# Fitting a minibinder to a Thiomicrospira Hpt domain

This site on an Hpt domain-containing protein from Thiomicrospira poses a problem of mixed chemistry. Its helices present leucine, isoleucine and valine beside asparagine, histidine and basic residues. A binder has to cover the greasy side chains while accommodating their polar neighbors.

Target sequence: MSQPLNFKTLTHLKSVIGDSLAPILRTYLEITPPLVKELEAAIKQANAAEIKRHAHTLKGSSANIGAIDLPSLCLEMEGLARNGDVKKAEALYLKVNQAYRELETAIEQYLTTQPN

Starting minibinder, 78 residues: LIKRIVYFAELSKEKGIDEKDAQKLIGKLYKDLLPYAAAANALEDGEDPGENMTEEEKEKFQKALDKFEKAVEEVENQ

Modelled complex:
């Protein structure tokens, strides 16, 4: 079952930073597509070090806003890259990209419920 | 990273800082740290925050972290 976003995490963040949450989520949506594209490019170049670096970055930023599936897939991607298994990383990328699309949709829907 | 943000919010409330002012400041600081959340979490866990970062990213992370920690220290010292 797909779980793109933990709404309890977002509710907690809202209680802490109030109206600043929406701009932060919009910043996430702005900075993240280039990261996903850079990960794909690293995979196409079979550059294990860059795969690991971009997966690590994507994992951290996504987890901090409450993503669930995407950080887990990025953790798996990091492991594959560390072992030099670029072929498996390439196959896993399809799931990473799909999880990002689902996360993006969930964030956009969440934002429609916010006054900002 | 989230733990430090929650701490700062609770500290600000305890010190009587206006809630809207505190939320805005904390949000700005969190926004600057979000791209480096993996590094911030590694540092909190006693790991090397720079393992997966370029030199430019390390400089930006350190600047954002210094601003955050200085803000915390200023509130702690009120």
């Amino acid at each position: 079952m797909s779980q793109p976003l933990n709404f309890k995490t977002l509710t907690h963040l809202k209680s802490v930073i109030g109206d600043s949450l929406a701009p932060i989520l919009r910043t996430y949506l702005e900075i993240t597509p280039p990261l996903v594209k850079e990960l794909e490019a690293a995979i196409k170049q079979a550059n294990a070090a860059e795969i690991k670096r971009h997966a690590h970055t994507l994992k951290g930023s996504s987890a901090n806003i409450g993503a669930i599936d995407l950080p887990s897939l990025c953790l798996e991607m990091e492991g594959l890259a560390r072992n030099g298994d670029v072929k498996k990383a390439e196959a896993l990328y399809l799931k990473v990209n799909q999880a990002y699309r689902e996360l993006e949709t969930a964030i956009e829907q969440y934002l429609t419920t916010q006054p900002n | 990273l989230i733990k430090r943000i929650v701490y700062f919010a609770e500290l600000s409330k305890e010190k009587g800082i206006d809630e809207k002012d505190a939320q805005k400041l904390i949000g700005k600081l969190y926004k600057d740290l979000l791209p480096y959340a993996a590094a911030a979490n590694a540092l909190e866990d006693g790991e090397d925050p720079g393992e997966n970062m370029t030199e430019e990213e390390k400089e930006k992370f350190q600047k954002a972290l210094d601003k955050f920690e200085k803000a915390v220290e200023e509130v702690e010292n009120q």

All structures here are predictions, and effects on binding are judged by scoring the modelled interfaces, not by measurement. Each mutant carries one replacement in the binder and is compared with the template, the best design up to that point.

## p.Lys31Arg

Lys31, in binder helix 2, rests against the target's Ile24 and Thr27. What does arginine do here?

The mutant scores level with the template, which stays. Arg31 keeps Thr27 but lets go of Ile24, while binder Asn52 gains a hydrogen bond to target Lys52. Either long, basic side chain seems to serve.

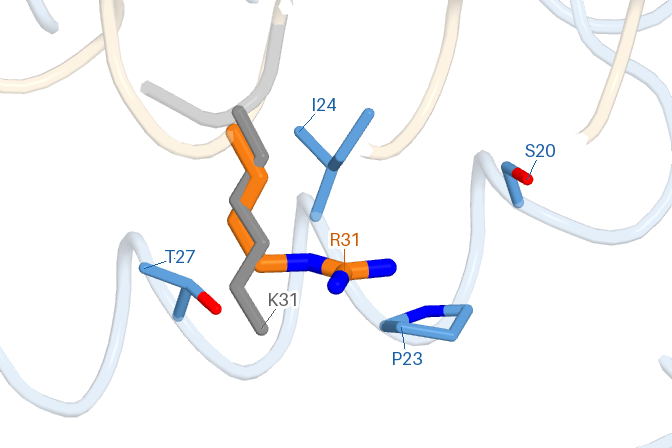
The p.Lys31Arg site with target Ser20, Pro23, Ile24 and Thr27, showing the old side chain in gray, the new in orange and target residues in blue. Dashes in these pictures mark polar contacts in a single prediction; the discussion ignores those that don't recur across predictions.

## p.Ala38Tyr

Ala38, in binder helix 3, lies against target His56. How does tyrosine fare in its place?

It is disfavored by the calculation and set aside. The model cannot place the mutant reliably on the target, so crowding by the ring is only a guess.

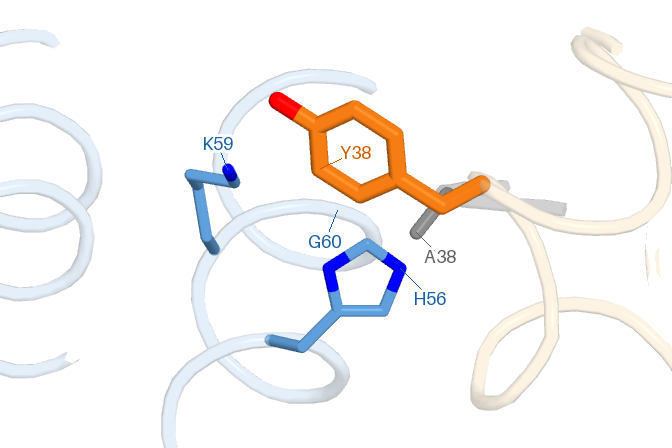
The p.Ala38Tyr site with target His56, Lys59 and Gly60.

## p.Lys24Tyr

Lys24 of binder helix 2 only grazes target Ser20. Does an aromatic ring change the prediction?

The calculation has no real preference, and the template stands. Tyr24 also just grazes Ser20, suggesting that the position is too peripheral to matter much.

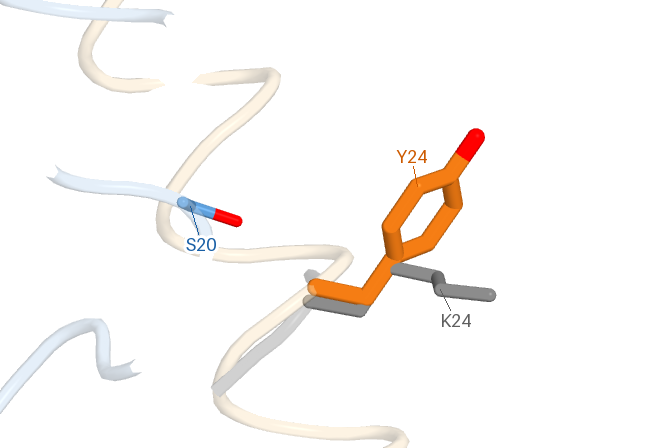
The p.Lys24Tyr site with target Ser20.

## p.Ala38Pro

What happens if proline takes over from binder Ala38, beside target His56?

The mutant is a poorer predicted binder and is dropped. No trustworthy arrangement of the complex emerges. Proline lacks the backbone NH for helical hydrogen bonding and may distort helix 3.

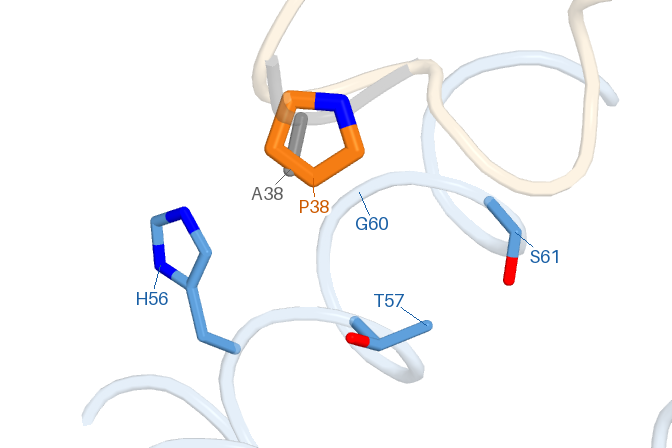
The p.Ala38Pro site with target His56, Thr57, Gly60 and Ser61.

## p.Leu34Ile

Leu34, in binder helix 2, nestles against target Tyr28, Ser61 and Ile65. How does its isomer compare?

The two score about alike, so leucine remains. Ile34 only brushes target Ile24, Ser61, Asn64 and Ile65, while binder Gln23 picks up target Gly18. That gain may offset the looser fit.

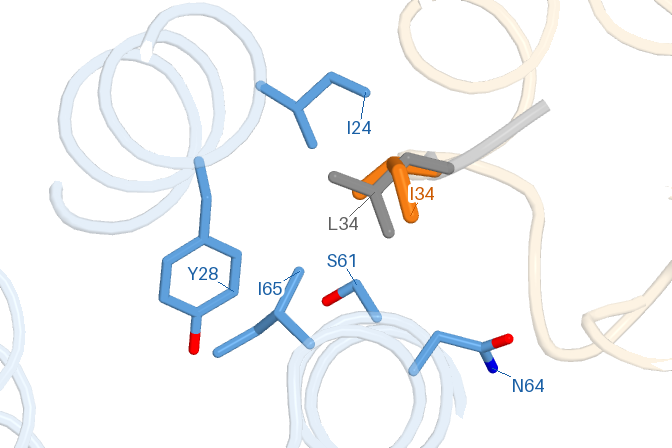
The p.Leu34Ile site with target Ile24, Tyr28, Ser61, Asn64 and Ile65.

## p.Asn41Asp

Asn41, in binder helix 3, makes glancing contact with target Asn64. What follows when its amide becomes a carboxylate?

The mutant is favored by the calculation and becomes the template. Asp41 hydrogen-bonds to Asn64, probably because a carboxylate is a strong acceptor for an amide NH. Binder Ile5 also meets target Val16, and binder Asn52 hydrogen-bonds to target Lys52.

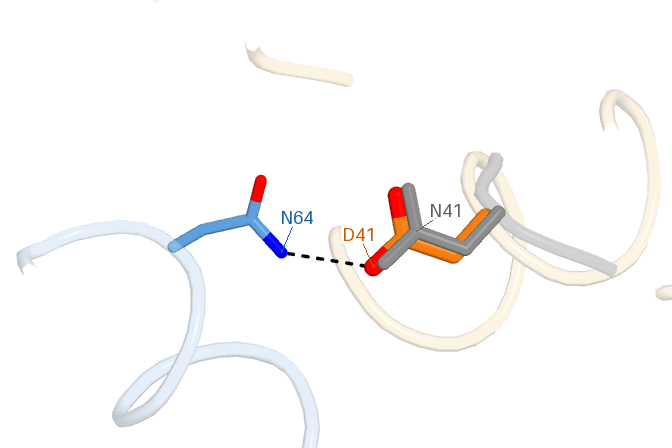
The p.Asn41Asp site with target Asn64.

## p.Tyr30Phe

Tyr30, in binder helix 2, leans on target Ile24 and hydrogen-bonds to the backbone of target Asn64. What is the effect of removing its hydroxyl?

This mutant is a far better predicted binder and takes over as the template. Phe30 sits against target Leu13, Ile17 and Ile24. The hydroxyl likely kept the ring from settling into this hydrophobic patch.

Elsewhere, the backbones of binder Ile2 and Gln23 gain hydrogen bonds to target Asn64 and Ser20, respectively, and binder Leu34 reaches target Ile31. Binder Ile5 leaves target Val16, and binder Lys31 leaves target Ile24.

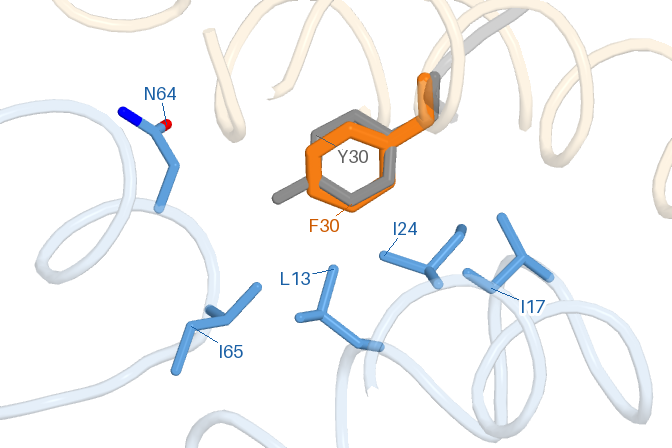
The p.Tyr30Phe site with target Leu13, Ile17, Ile24, Asn64 and Ile65.

## p.Arg4Met

Arg4, in binder helix 1, has no lasting contact with the target. Does methionine make a difference?

The mutant scores above the template and replaces it. Met4 makes no lasting contact either, and binder Asn52 stops touching target Arg53. The contacts do not explain the gain.

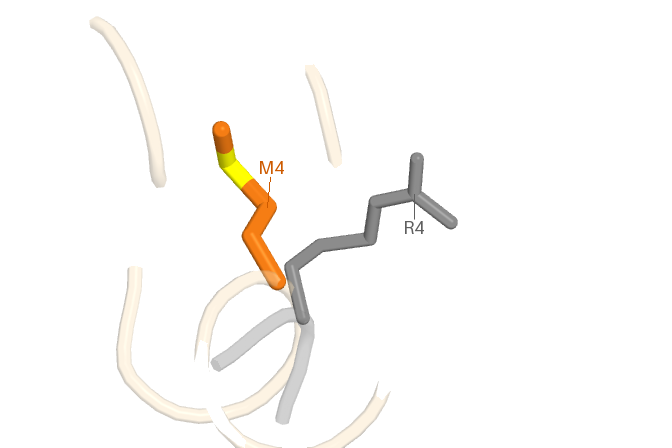
The p.Arg4Met site, with no target residue near enough to draw.

## p.Val6Ala

Val6 of binder helix 1 rests on target His12. What comes of trimming it to alanine?

Predicted binding is essentially unchanged, and valine is kept. Ala6 skims target His12 and Val16, while binder Ile5 and Gln23 pick up target Val16 and Gly18, respectively, perhaps compensating.

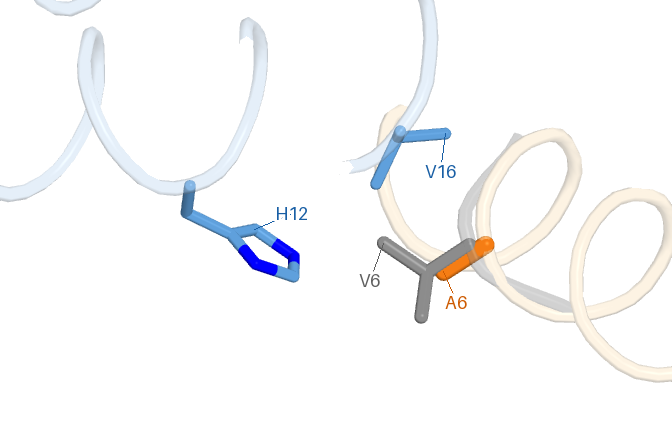
The p.Val6Ala site with target His12 and Val16.

## p.Glu57Ala

Glu57, in binder helix 4, forms a salt bridge with target Arg53. How does alanine perform here?

It scores far below the template and is discarded. Ala57 has no persistent target contact. With no other contact changing, the lost charge pair is the likely cause.

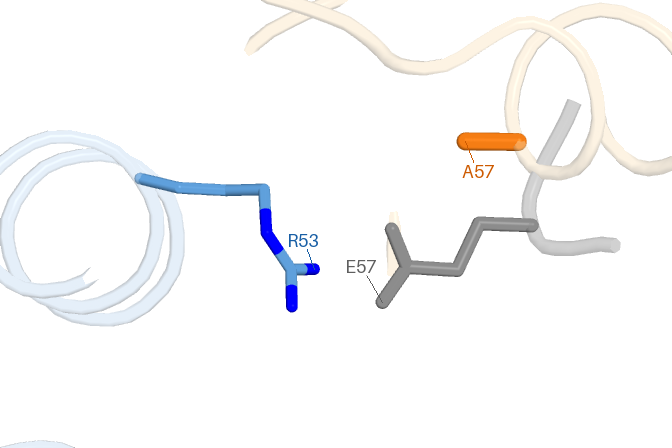
The p.Glu57Ala site with target Arg53.

## p.Asp41Gln

Binder Asp41 hydrogen-bonds to target Asn64. What does the longer, neutral glutamine do?

The calculation strongly disfavors it, so aspartate stays. Gln41 finds no stable partner, binder Ile2 loses target Leu13, and binder Phe30 loses target Ile17. The aspartate's bond may help seat the hydrophobic contacts too.

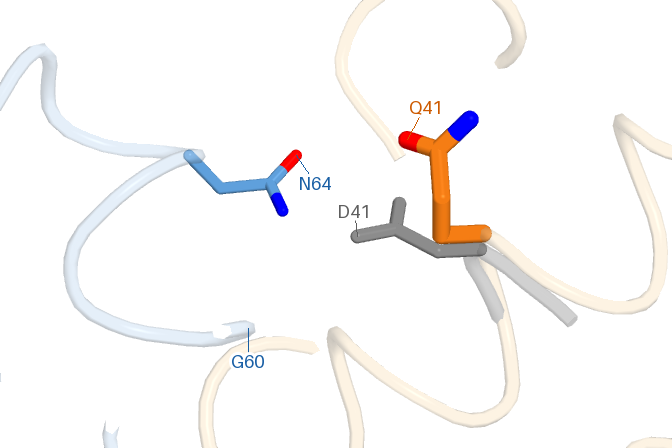
The p.Asp41Gln site with target Gly60 and Asn64.

## p.Ala38Tyr in the current template

The template now carries Met4, Phe30 and Asp41, and its Ala38 still touches target His56. How does tyrosine fare in this setting?

The mutant is a much poorer predicted binder and is not kept. Tyr38 contacts target His56 and Thr57, but binder Gln23 and Ile26 lose target Ile17, and binder Phe30 loses target Leu13. New contacts form with target Val16 and Asp19. The bulky ring probably levers the binder off its hydrophobic footing.

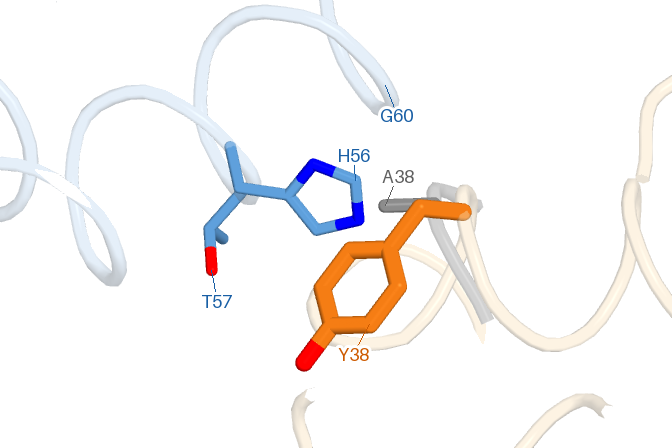
The p.Ala38Tyr site with target His56, Thr57 and Gly60.

## p.Thr54Trp

Thr54, in a binder loop, lightly brushes target Arg53. What does tryptophan bring?

The result scores far below the template, which is retained. Trp54 lies against target Arg53 and His54, and binder Lys31 regains target Ile24. However, binder Glu57 loses its salt bridge to Arg53, binder Gln23 its bond to target Ser20, and binder Leu34 its contact with target Ile31. The indole plausibly disrupts the charge pair, echoing p.Glu57Ala.

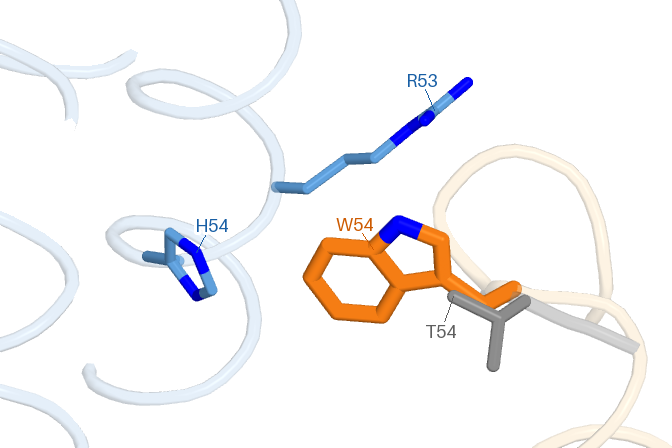
The p.Thr54Trp site with target Arg53 and His54.

## p.Phe30Trp

Binder Phe30 covers target Leu13, Ile17 and Ile24. How does a larger ring compare?

Tryptophan is disfavored by the calculation, and phenylalanine stays. Trp30 hydrogen-bonds to the backbone of target Ile24 and contacts target Ile24, Thr27 and Ile65, abandoning Leu13 and Ile17. The binder moves, gaining a salt bridge from its Lys31 to target Glu30 but loosening its hold on target Ser20 and Asn64. The patch seems to suit a compact ring with no polar group.

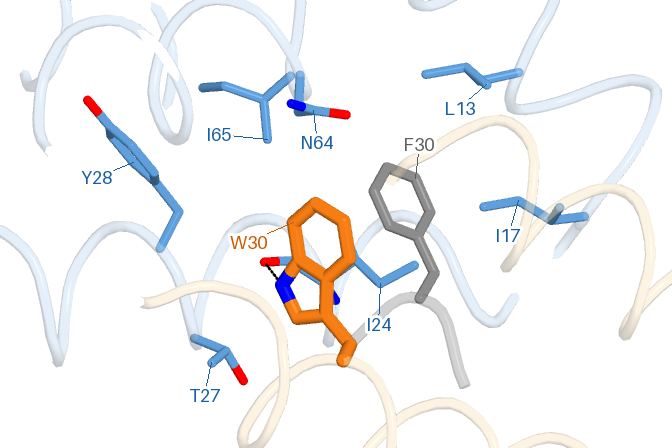
The p.Phe30Trp site with target Leu13, Ile17, Ile24, Thr27, Tyr28, Asn64 and Ile65.

## p.Glu51Gln

Glu51, in a binder loop, makes a salt bridge with target Lys52. What is the effect of neutralizing it?

The mutant scores on a par with the template, which stands. Gln51 only grazes Lys52, so this bridge apparently contributes little, perhaps because water competes for it.

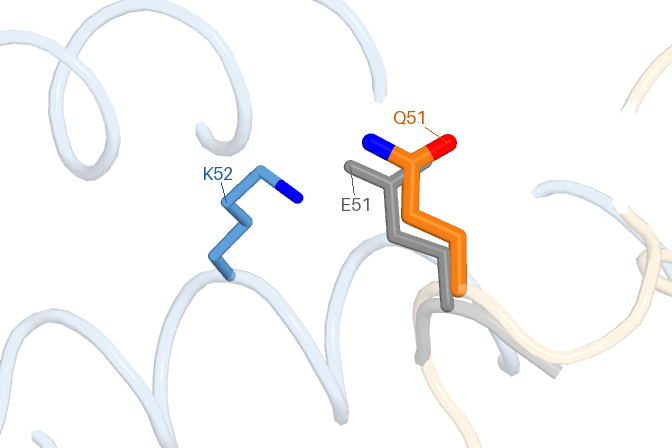
The p.Glu51Gln site with target Lys52.

## p.Asp41Ser

Binder Asp41 is hydrogen-bonded to target Asn64. How does serine's hydroxyl do in that role?

The mutant is a far poorer predicted binder and is left behind. Ser41 hardly reaches Asn64, binder Phe30 loses target Leu13 and Ile17, and binder Gln23 loses its bond to target Ser20. Taken with asparagine and glutamine, this suggests that the position needs aspartate's charge, and perhaps its length.

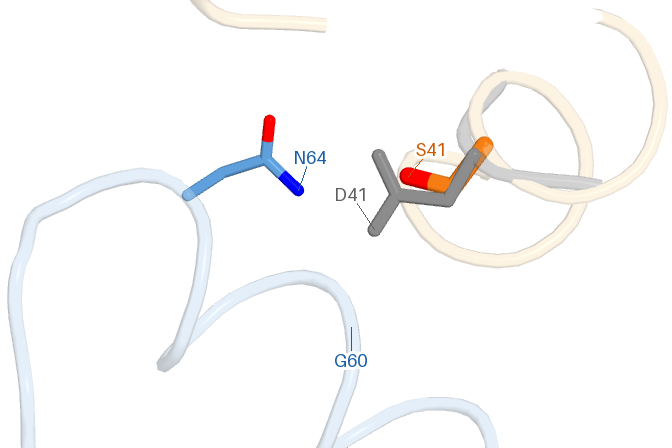
The p.Asp41Ser site with target Gly60 and Asn64.

## p.Lys20Leu

Lys20, in binder helix 2, does not consistently touch the target. Does leucine alter the outcome?

The calculation rates the two about equally, and lysine remains. Leu20 also stays clear of the target, which probably explains the indifference.

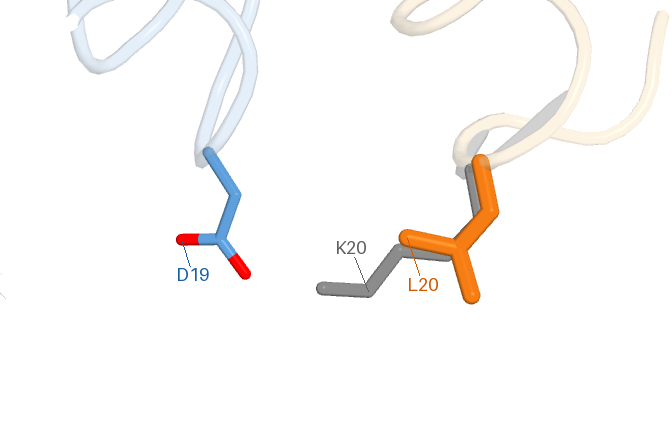
The p.Lys20Leu site with target Asp19.

## What this target wants from a binder

The best design combines p.Asn41Asp, p.Tyr30Phe and p.Arg4Met. It is a far better predicted binder than the starting design, and its interface is modelled with confidence.

Final sequence: LIKMIVYFAELSKEKGIDEKDAQKLIGKLFKDLLPYAAAADALEDGEDPGENMTEEEKEKFQKALDKFEKAVEEVENQ

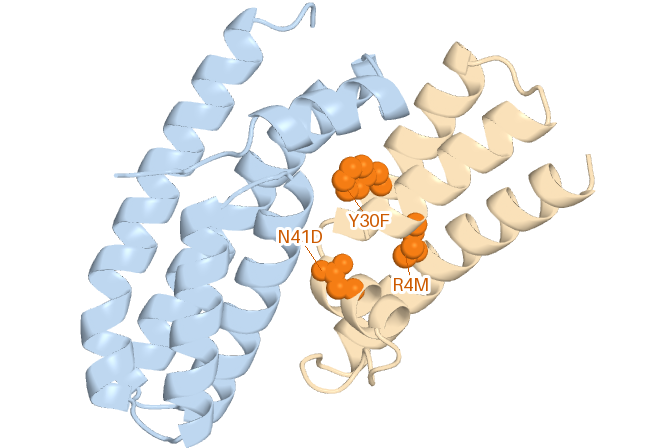
The whole final complex, with the target in pale blue, the binder in pale orange and the side chains that differ from the start as orange spheres.

The predictions favor a hydrophobic center supported by specific polar contacts. Phenylalanine at binder position 30 covers target Leu13, Ile17 and Ile24, with the binder's aliphatic Ile2, Ile26 and Leu34 extending the nonpolar contact. Aspartate at binder position 41 hydrogen-bonds to target Asn64, and glutamate at 57 pairs with target Arg53. Position 38 of the binder does best with a small, helix-friendly alanine against target His56. Methionine is preferred to arginine at binder position 4, for reasons the contacts do not reveal.

The replacements tried at binder positions 6, 20, 24, 31, 34 and 51 make little computed difference. The predictions argue against polar or oversized rings at 30, neutral side chains at 41, loss of the acid at 57, tyrosine or proline at 38, and tryptophan at 54. In these models, extra bulk that adds local contacts tends to cost more valuable ones elsewhere.